Designing a minibinder against a pentapeptide repeat protein

The target is a pentapeptide repeat-containing protein from cyanobacteria (Cyanophyceae), possibly a single domain of it. Its site is a stretch of loops rich in arginine, mixed with acidic, aromatic and small hydrophobic side chains.

Target sequence: MNAEELLERYRSGEREFIGQDLSGADLYKAALNGVNLSEANLTGADLSGAKLTGAYLAGANLTQAKLKQAVLREADLSDCILVGANLAQTKLLGAVLAGADLSRADMSGANLSRADLSGAVLIQGELTSANLTGAYLHRVDGREANFWQADLCRAILREANLAQASFREADLSRAILRLANLQGANLKGASLNGAVLQGANLRSAYLVDADWQRAILTDVELTGATLPNGAVMDAALG

Starting binder, 77 residues: FDVAAYLDLFDNRPPTPEELEQLKAINADLIRQQDELKRRFEDAAAADEMPKERDIDRFFEVSFLQGRARKIIRKAQ

The two are predicted to dock like this:
């Protein structure tokens, strides 16, 4: 199926296109709200600026798809492959990305407020200035992801793997980071005000200029961390 | 009904067609529970309150089970 056939059938009232092969399709600014493209092959497709509010894309292959500025509010993207996709400035408010593979995806400036990213893979993802307020990020694999200046206020990151991630100047105020792995993470200038870090692994983390007032720090591992004031937590030489 | 124990049956074998139908119903119920808990988190945020610890614990548990169920269903189809 090609883009022209899809759009013609959609305009005629069809909504079900499960499993279709649309690799490389030109869907730039397409009007596809509520479309069902579950399990579709959209590898390399151009969906930049497309209207996909409430679309069903569960299990779709969006490897290296262009989604810049697409509107995906409340879309179902569970278990999608989004490896290397361009999601810059994409509107994903309330979208479901549970179990999605977003490795190396560009989500710079995306609106992921209240999105469900439970169990997603964000390895080396780019989330600079993304809005993740109230997002569900439990058990995400975010190793080496870049959250520079991201807004993660009230995000739920329980048991997330954030080893070596950057949170430079990020807002993690009131975030739930219980049992999160932040080993070696860069938290320079981050706000952790009121965050819940019980049991988190902050070994070797860099927290210079971070604000952790009112944070809950019970059972936190801090060996080798550089604290907000610049002091380094000594490794015990047992 | 112990959802975790039921899902354990499929660690080493695929579900039968009857079991697959039951898994779909279990998955739908887990999604409903997730949505209820998300609503509670949004209500807490609107009231400028922290979410309740028991709700966070339940959301973590439900989400884990939902992920397991979803993957078994997809593999069986």
């Amino acid at each position: 199926m090609n883009a022209e056939e899809l759009l013609e059938r959609y305009r005629s009232g069809e909504r079900e296109f499960i499993g279709q092969d649309l690799s490389g399709a030109d869907l730039y600014k397409a009007a596809l709200n509520g479309v069902n493209l579950s399990e579709a092959n959209l590898t390399g497709a151009d969906l930049s600026g497309a209207k996909l509010t409430g679309a069903y894309l569960a299990g779709a292959n969006l490897t290296q798809a262009k989604l810049k500025q697409a509107v995906l509010r409340e879309a179902d993207l569970s278990d999608c492959i989004l490896v290397g996709a361009n999601l810059a400035q994409t509107k994903l408010l309330g979208a479901v990305l549970a179990g999605a593979d977003l490795s190396r995806a560009d989500m710079s400036g995306a609106n992921l407020s209240r999105a469900d990213l439970s169990g997603a893979v964000l390895i080396q993802g780019e989330l600079t200035s993304a809005n993740l307020t109230g997002a569900y990020l439990h058990r995400v694999d975010g190793r080496e992801a870049n959250f520079w200046q991201a807004d993660l206020c009230r995000a739920i990151l329980r048991e997330a793997n954030l080893a070596q991630a950057s949170f430079r100047e990020a807002d993690l105020s009131r975030a739930i980071l219980r049992l999160a792995n932040l080993q070696g993470a860069n938290l320079k200038g981050a706000s952790l005000n009121g965050a819940v870090l019980q049991g988190a692994n902050l070994r070797s983390a860099y927290l210079v200029d971070a604000d952790w007032q009112r944070a809950i720090l019970t059972d936190v591992e801090l060996t080798g961390a550089t604290l907000p004031n610049g002091a380094v937590m000594d490794a015990a030489l047992g | 009904f112990d959802v975790a124990a039921y899902l354990d049956l499929f660690d080493n074998r695929p579900p039968t067609p009857e079991e697959l139908e039951q898994l779909k119903a279990i998955n739908a119920d887990l999604i409903r529970q997730q949505d209820e808990l998300k609503r509670r988190f949004e209500d807490a945020a609107a009231a400028d309150e922290m979410p309740k610890e028991r709700d966070i614990d339940r959301f973590f548990e439900v989400s884990f089970l939902q992920g397991r169920a979803r993957k078994i269903i997809r593999k069986a189809q």

The binder met the site with its second and third helices and the loop between them. Each step mutated the template, meaning the best design so far, and was compared with it. Every structure and binding outcome here is a prediction, with no experimental measurement behind it.

1. Ile56→Asn replaced a residue in the binder's third helix that rested against target Ile176. The computed binding call was essentially no change, and the template stayed. Asn56 hydrogen-bonded to target Arg158, while binder Met50 and Pro51 moved onto Ile176 and binder Ser63 lost touch with target His138. These gains and losses may have cancelled.

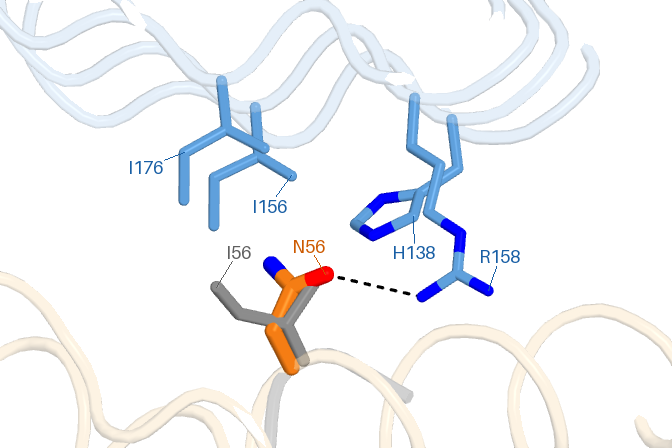
Ile56→Asn near target His138, Ile156, Arg158 and Ile176, with the old side chain in gray, the new one in orange and target residues in blue. Throughout, dashed lines are the polar contacts of just the one model drawn; some don't hold up in repeat predictions, and the text doesn't count them.

2. Glu53→Lys + Arg70→Glu + Arg74→Lys changed charged residues along the third helix. Glu53 had paired with target Arg178, Arg70 with Asp79, and Arg74 with Glu39 and Asp79. Due to these mutations, the predicted interaction was severely undermined, and they were dropped. The variant could not be placed reliably on the target. The charge reversals at 53 and 70 plausibly set like charges against each other, though no mutation was tested alone.

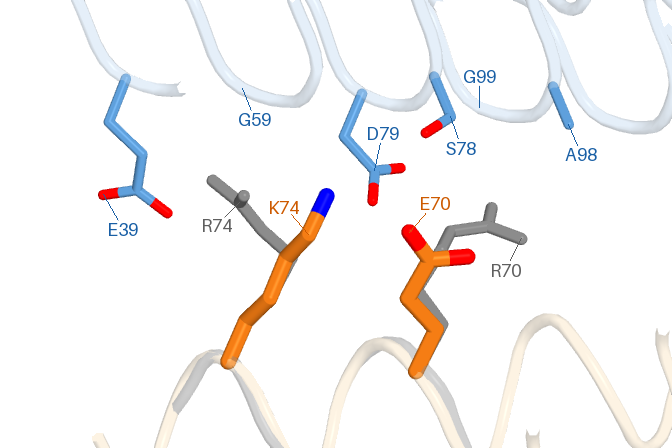
Arg70→Glu + Arg74→Lys, overlaid on the template's pose, near target Glu39, Asp79 and Ala98.

3. Phe64→Glu exchanged a third-helix ring that lay against target Arg139. Once it was introduced, the modelled interaction strengthened, and this variant became the template. Glu64 kept that contact, turned it into a salt bridge and hydrogen-bonded to target His138. A carboxylate probably suited the positive arginine better than a neutral ring had.

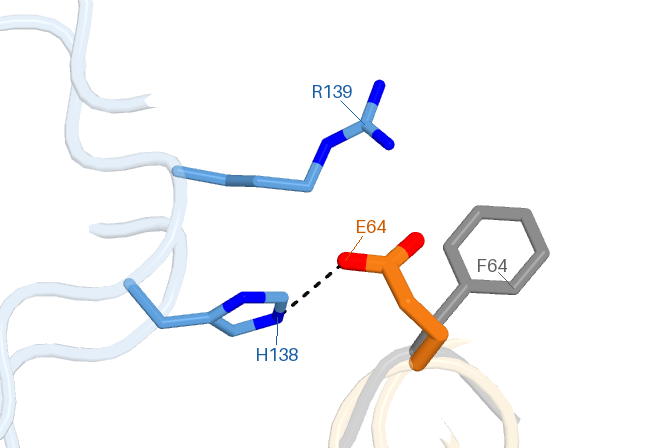
Phe64→Glu beside target His138 and Arg139.

4. Phe60→Met altered a residue one helical turn away, nestled among target His138, Arg139, Arg158 and Glu159. The prediction was a better binder, and the mutation was carried forward. Met60 touched the same residues, while binder Pro51, Ile56 and Arg74 gained contacts with target Ile176, Arg158 and Glu39, respectively. A hydrophobic side chain less bulky than the ring may have let the helix settle more closely.

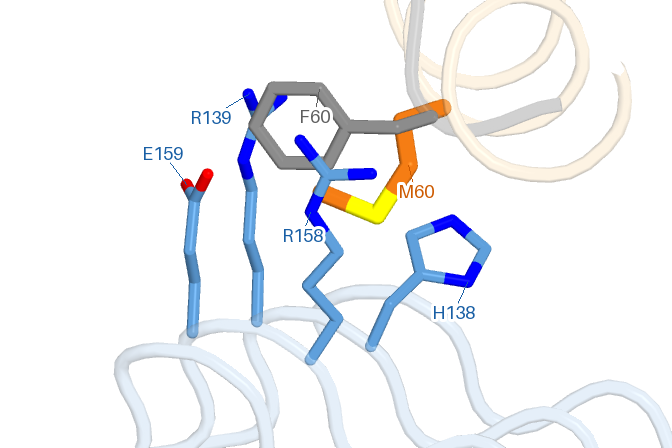
Phe60→Met among target His138, Arg139, Arg158 and Glu159.

5. Ala45→Glu added a charge to the second helix, where alanine had touched target Arg154. The predicted binding call was about even, so the template was retained. Glu45 still met Arg154 and formed a salt bridge with target Arg114. That arginine was already paired with binder Glu42, so another partner may have added little.

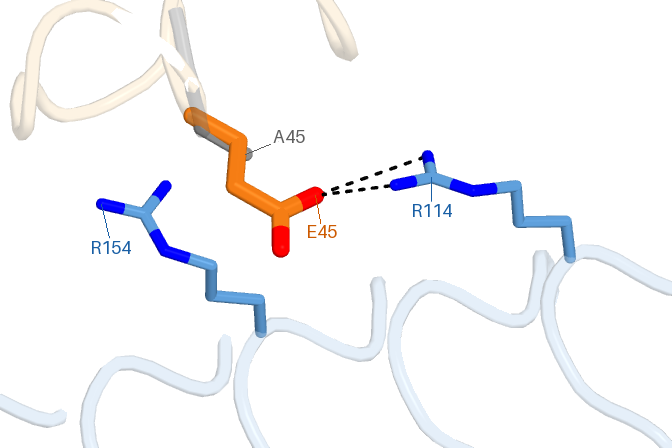
Ala45→Glu with target Arg114 and Arg154.

6. Arg74→Val changed a residue near the end of the third helix that formed salt bridges with target Glu39 and Asp79. Due to this mutation, the modelled interaction was undermined, and Arg74 stayed. Valine only grazed Glu39, and binder Ser63 lost its hydrogen bond to target His138. A short, neutral side chain presumably lacked both the reach and the charge for this acidic patch.

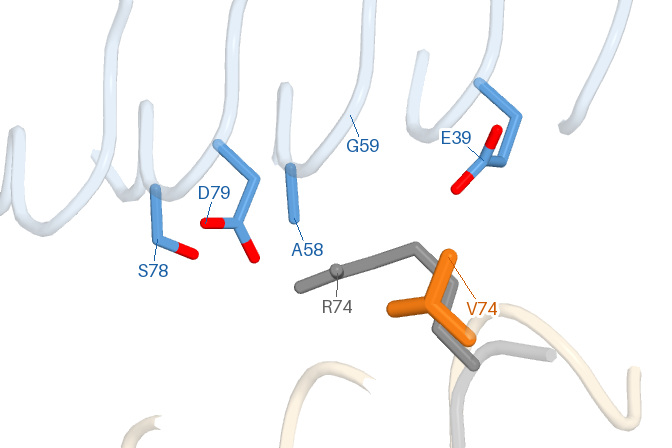
Arg74→Val near target Glu39 and Asp79.

7. Gln34→Met + Ala45→Glu + Met50→Tyr spanned the second helix and the following loop. Gln34 had brushed target Asp116, Ala45 had touched Arg154, and Met50 had leaned on Arg174. Once these were introduced, the predicted interaction strengthened, and all three entered the template. Met34 remained marginal, and Glu45 again paired with Arg114. Tyr50 lay against target Arg174 and Val196 and hydrogen-bonded to the backbone of Gly194. Binder Ile56 also gained target Ile156, while binder Glu49 lost a backbone hydrogen bond to Arg154. Since Glu45 alone had been neutral, tyrosine was the likeliest contributor, but this step did not isolate it.

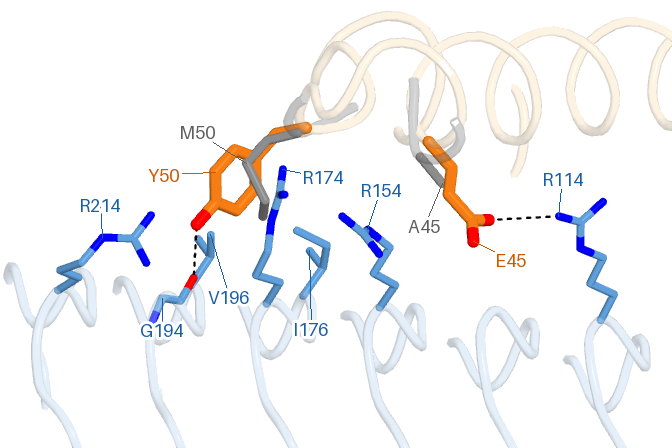
Met50→Tyr + Ala45→Glu with target Arg114, Arg154, Arg174, Gly194 and Val196.

8. Phe1→Met + Val3→Ile + Glu45→Pro combined two N-terminal positions that had no lasting target contact with one that touched target Arg114 and Arg154. The result was a worse binder by prediction, and it was set aside. Met1 and Ile3 stayed off the interface. Pro45 kept Arg154 but lacked the salt bridge to Arg114, and binder Pro51 left target Ile176. Alanine had managed without that bridge, so proline's tendency to distort helices is a likelier explanation, although the other mutations cannot be excluded.

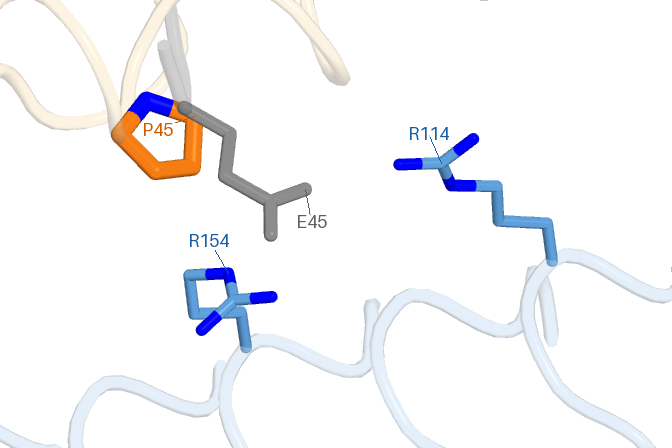
Glu45→Pro beside target Arg114 and Arg154.

9. Tyr50→Phe removed the hydroxyl from the loop residue that contacted target Arg174, Val196 and the Gly194 backbone. The computed binding call was a loss, and tyrosine was kept. Phe50 still lay against Arg174 and Val196 and added Ile176, but the hydrogen bond was gone, as was the contact between binder Ile56 and target Ile156. This single change suggested that the hydroxyl mattered, perhaps by fixing the loop in place.

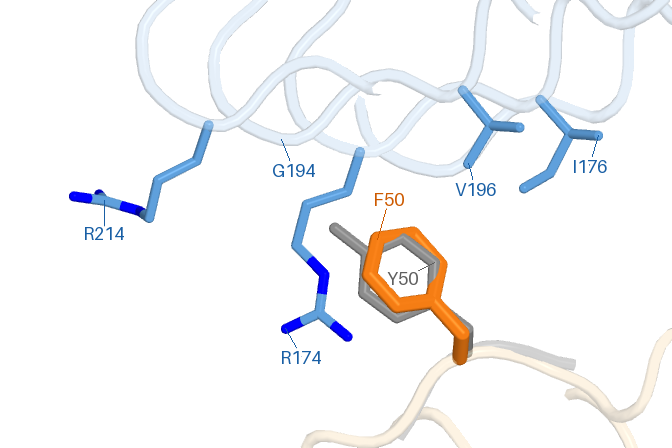
Tyr50→Phe near target Arg174, Ile176, Gly194 and Val196.

10. Tyr50→Val + Lys71→Gln + Arg74→Tyr involved both ends of the interface. Tyr50 had engaged target Arg174, Gly194 and Val196, Lys71 had skimmed Asp79, and Arg74 had touched Glu39 and paired with Asp79. Due to these mutations, the predicted interaction was badly undermined, and none was kept. Val50 scarcely reached target Ile176, Gln71 hydrogen-bonded to Asp79, and Tyr74 rested on Glu39 without a salt bridge. Losing both the loop's hydrogen bond and the charge at 74 probably contributed, in keeping with steps 6 and 9.

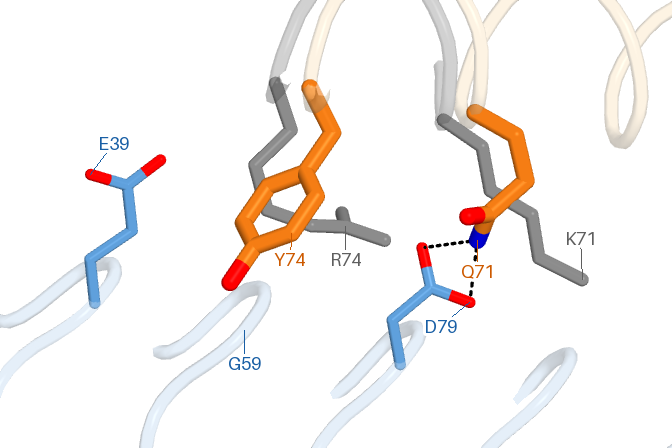
Arg74→Tyr + Lys71→Gln near target Glu39 and Asp79.

11. Phe41→Ile + Tyr50→Trp + Met60→Tyr reshaped several packing positions. Second-helix Phe41 had covered target Tyr136 and Ile156, Tyr50 had bonded to Gly194, and Met60 had sat between His138, Arg139, Arg158 and Glu159. Once they were introduced, the modelled interaction weakened sharply, and the template stood. Ile41 lost Tyr136, and Trp50 touched more of the target but made no hydrogen bond. Tyr60 added hydrogen bonds to Arg139 and Glu159, while binder Glu42 traded its Arg114 salt bridge for a hydrogen bond to Tyr136. The larger rings may have disturbed the fit, but the blame could not be apportioned.

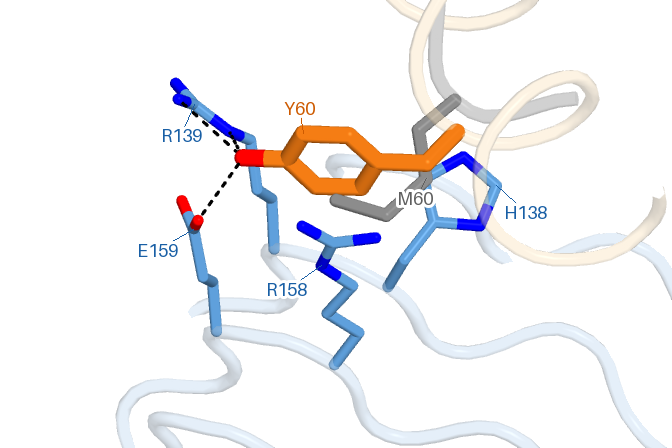
Met60→Tyr among target His138, Arg139, Arg158 and Glu159.

12. Met60→Asn put a short polar side chain where methionine had touched target His138, Arg139, Arg158 and Glu159. The prediction was a much worse binder, so Met60 remained. Asn60 hydrogen-bonded to His138 but reached none of the others, and binder Pro51, Ile56 and Phe59 each lost packing. Despite its charged surroundings, this position seemed to need nonpolar bulk, which can lie against the hydrocarbon stems of arginines.

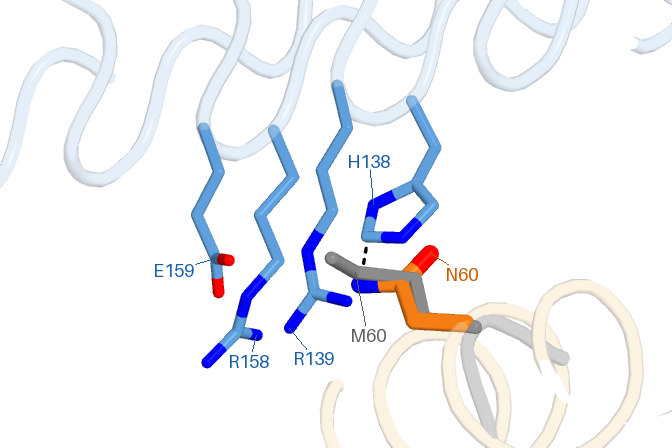
Met60→Asn with target His138, Arg139, Arg158 and Glu159.

13. Glu53→Leu + Asp57→Glu + Phe59→Leu altered the early third helix. Glu53 had paired with target Arg158 and Arg178, Asp57 with Arg158, and Phe59 had rested on Tyr136 and His138. The predicted binding call was little change, and the mutations were not adopted. Leu53 lay along Arg178, Glu57 preserved the salt bridge, and Leu59 kept the ring's partners, though binder Pro51 and Ile56 lost some packing. The charge at 53 appeared dispensable in this combination, perhaps because Arg158 still had an acidic partner.

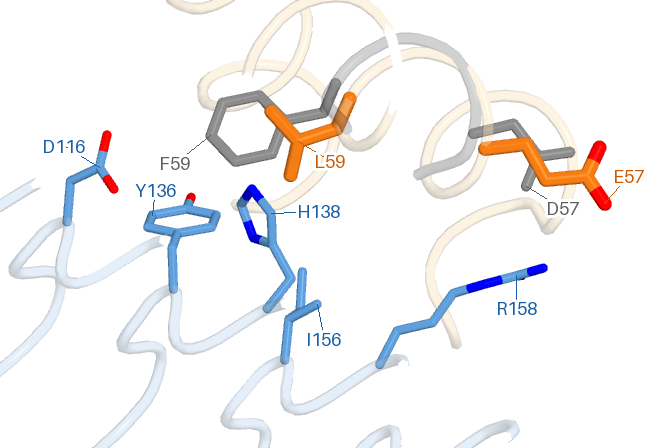
Phe59→Leu + Asp57→Glu near target Tyr136, His138 and Arg158.

14. Met60→Ile placed a branched side chain in the niche formed by target His138, Arg139, Arg158 and Glu159. The modelled interaction was largely undisturbed by the mutation, and the template kept methionine. Ile60 touched only His138 and Arg158. Set beside the similarly sized asparagine, it suggested that hydrophobic character counted for more than reaching every neighbour.

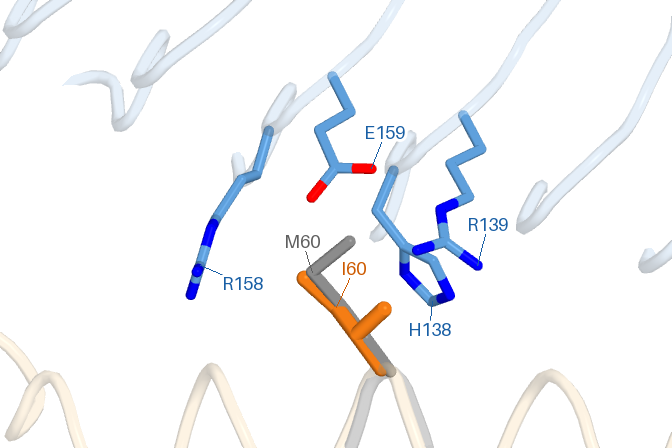
Met60→Ile with target His138, Arg139, Arg158 and Glu159.

15. Asp35→Lys reversed a second-helix charge that had no consistent target contact. Once it was introduced, the predicted interaction persisted almost unaltered, and the template did not change. Lys35 also stayed clear of the target, which probably explains the indifference.

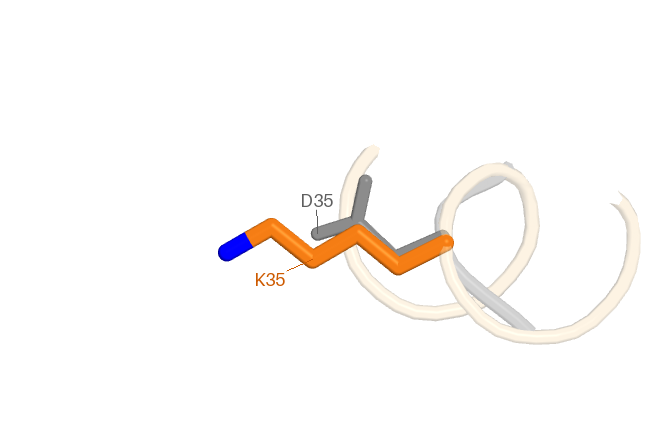
Asp35→Lys, with no target residue close enough to be drawn.

The best design was the one from step 7, carrying Gln34→Met + Ala45→Glu + Met50→Tyr + Phe60→Met + Phe64→Glu. It was predicted to bind far better than the start, with a confidently modelled interface.

Final binder: FDVAAYLDLFDNRPPTPEELEQLKAINADLIRQMDELKRRFEDAEAADEYPKERDIDRFMEVSELQGRARKIIRKAQ

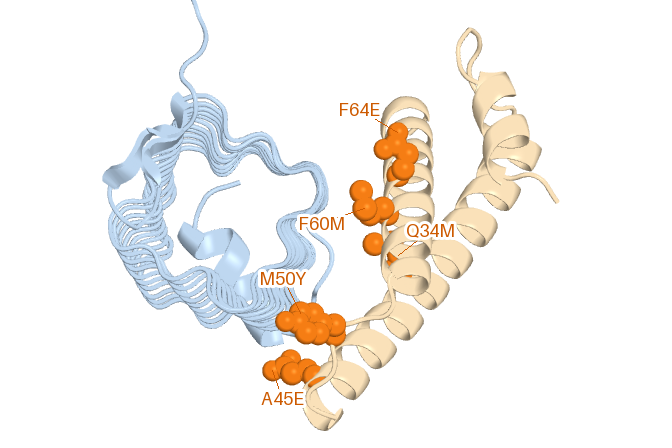
The final complex, with the target in pale blue, the binder in pale orange and side chains that differ from the start as orange spheres.

For this target, the predictions favored matched charges around a hydrophobic centre. The clearest preferences on the binder were glutamate at 64 facing target Arg139, methionine or isoleucine at 60 against His138 and Arg158, tyrosine at 50 bonding to the Gly194 backbone, and arginine at 74 beside Glu39 and Asp79.

The modelled interface also rested on binder Phe41, Ile56 and Phe59 covering target Tyr136, His138, Ile156 and Ile176, although 56 and 59 tolerated substitution. Acidic binder residues at 42, 45, 48, 53 and 57 met the target's arginines, while binder Lys38 and Arg70 paired with Asp116 and Asp79. Not every salt bridge paid off, as Glu45 alone showed.

The predictions disfavored a short polar residue at 60, removal of the hydroxyl at 50, and a neutral side chain at 74. On weaker evidence from combined mutations, they also argued against charge reversals at 53 and 70, proline at 45, and larger rings at 50 and 60.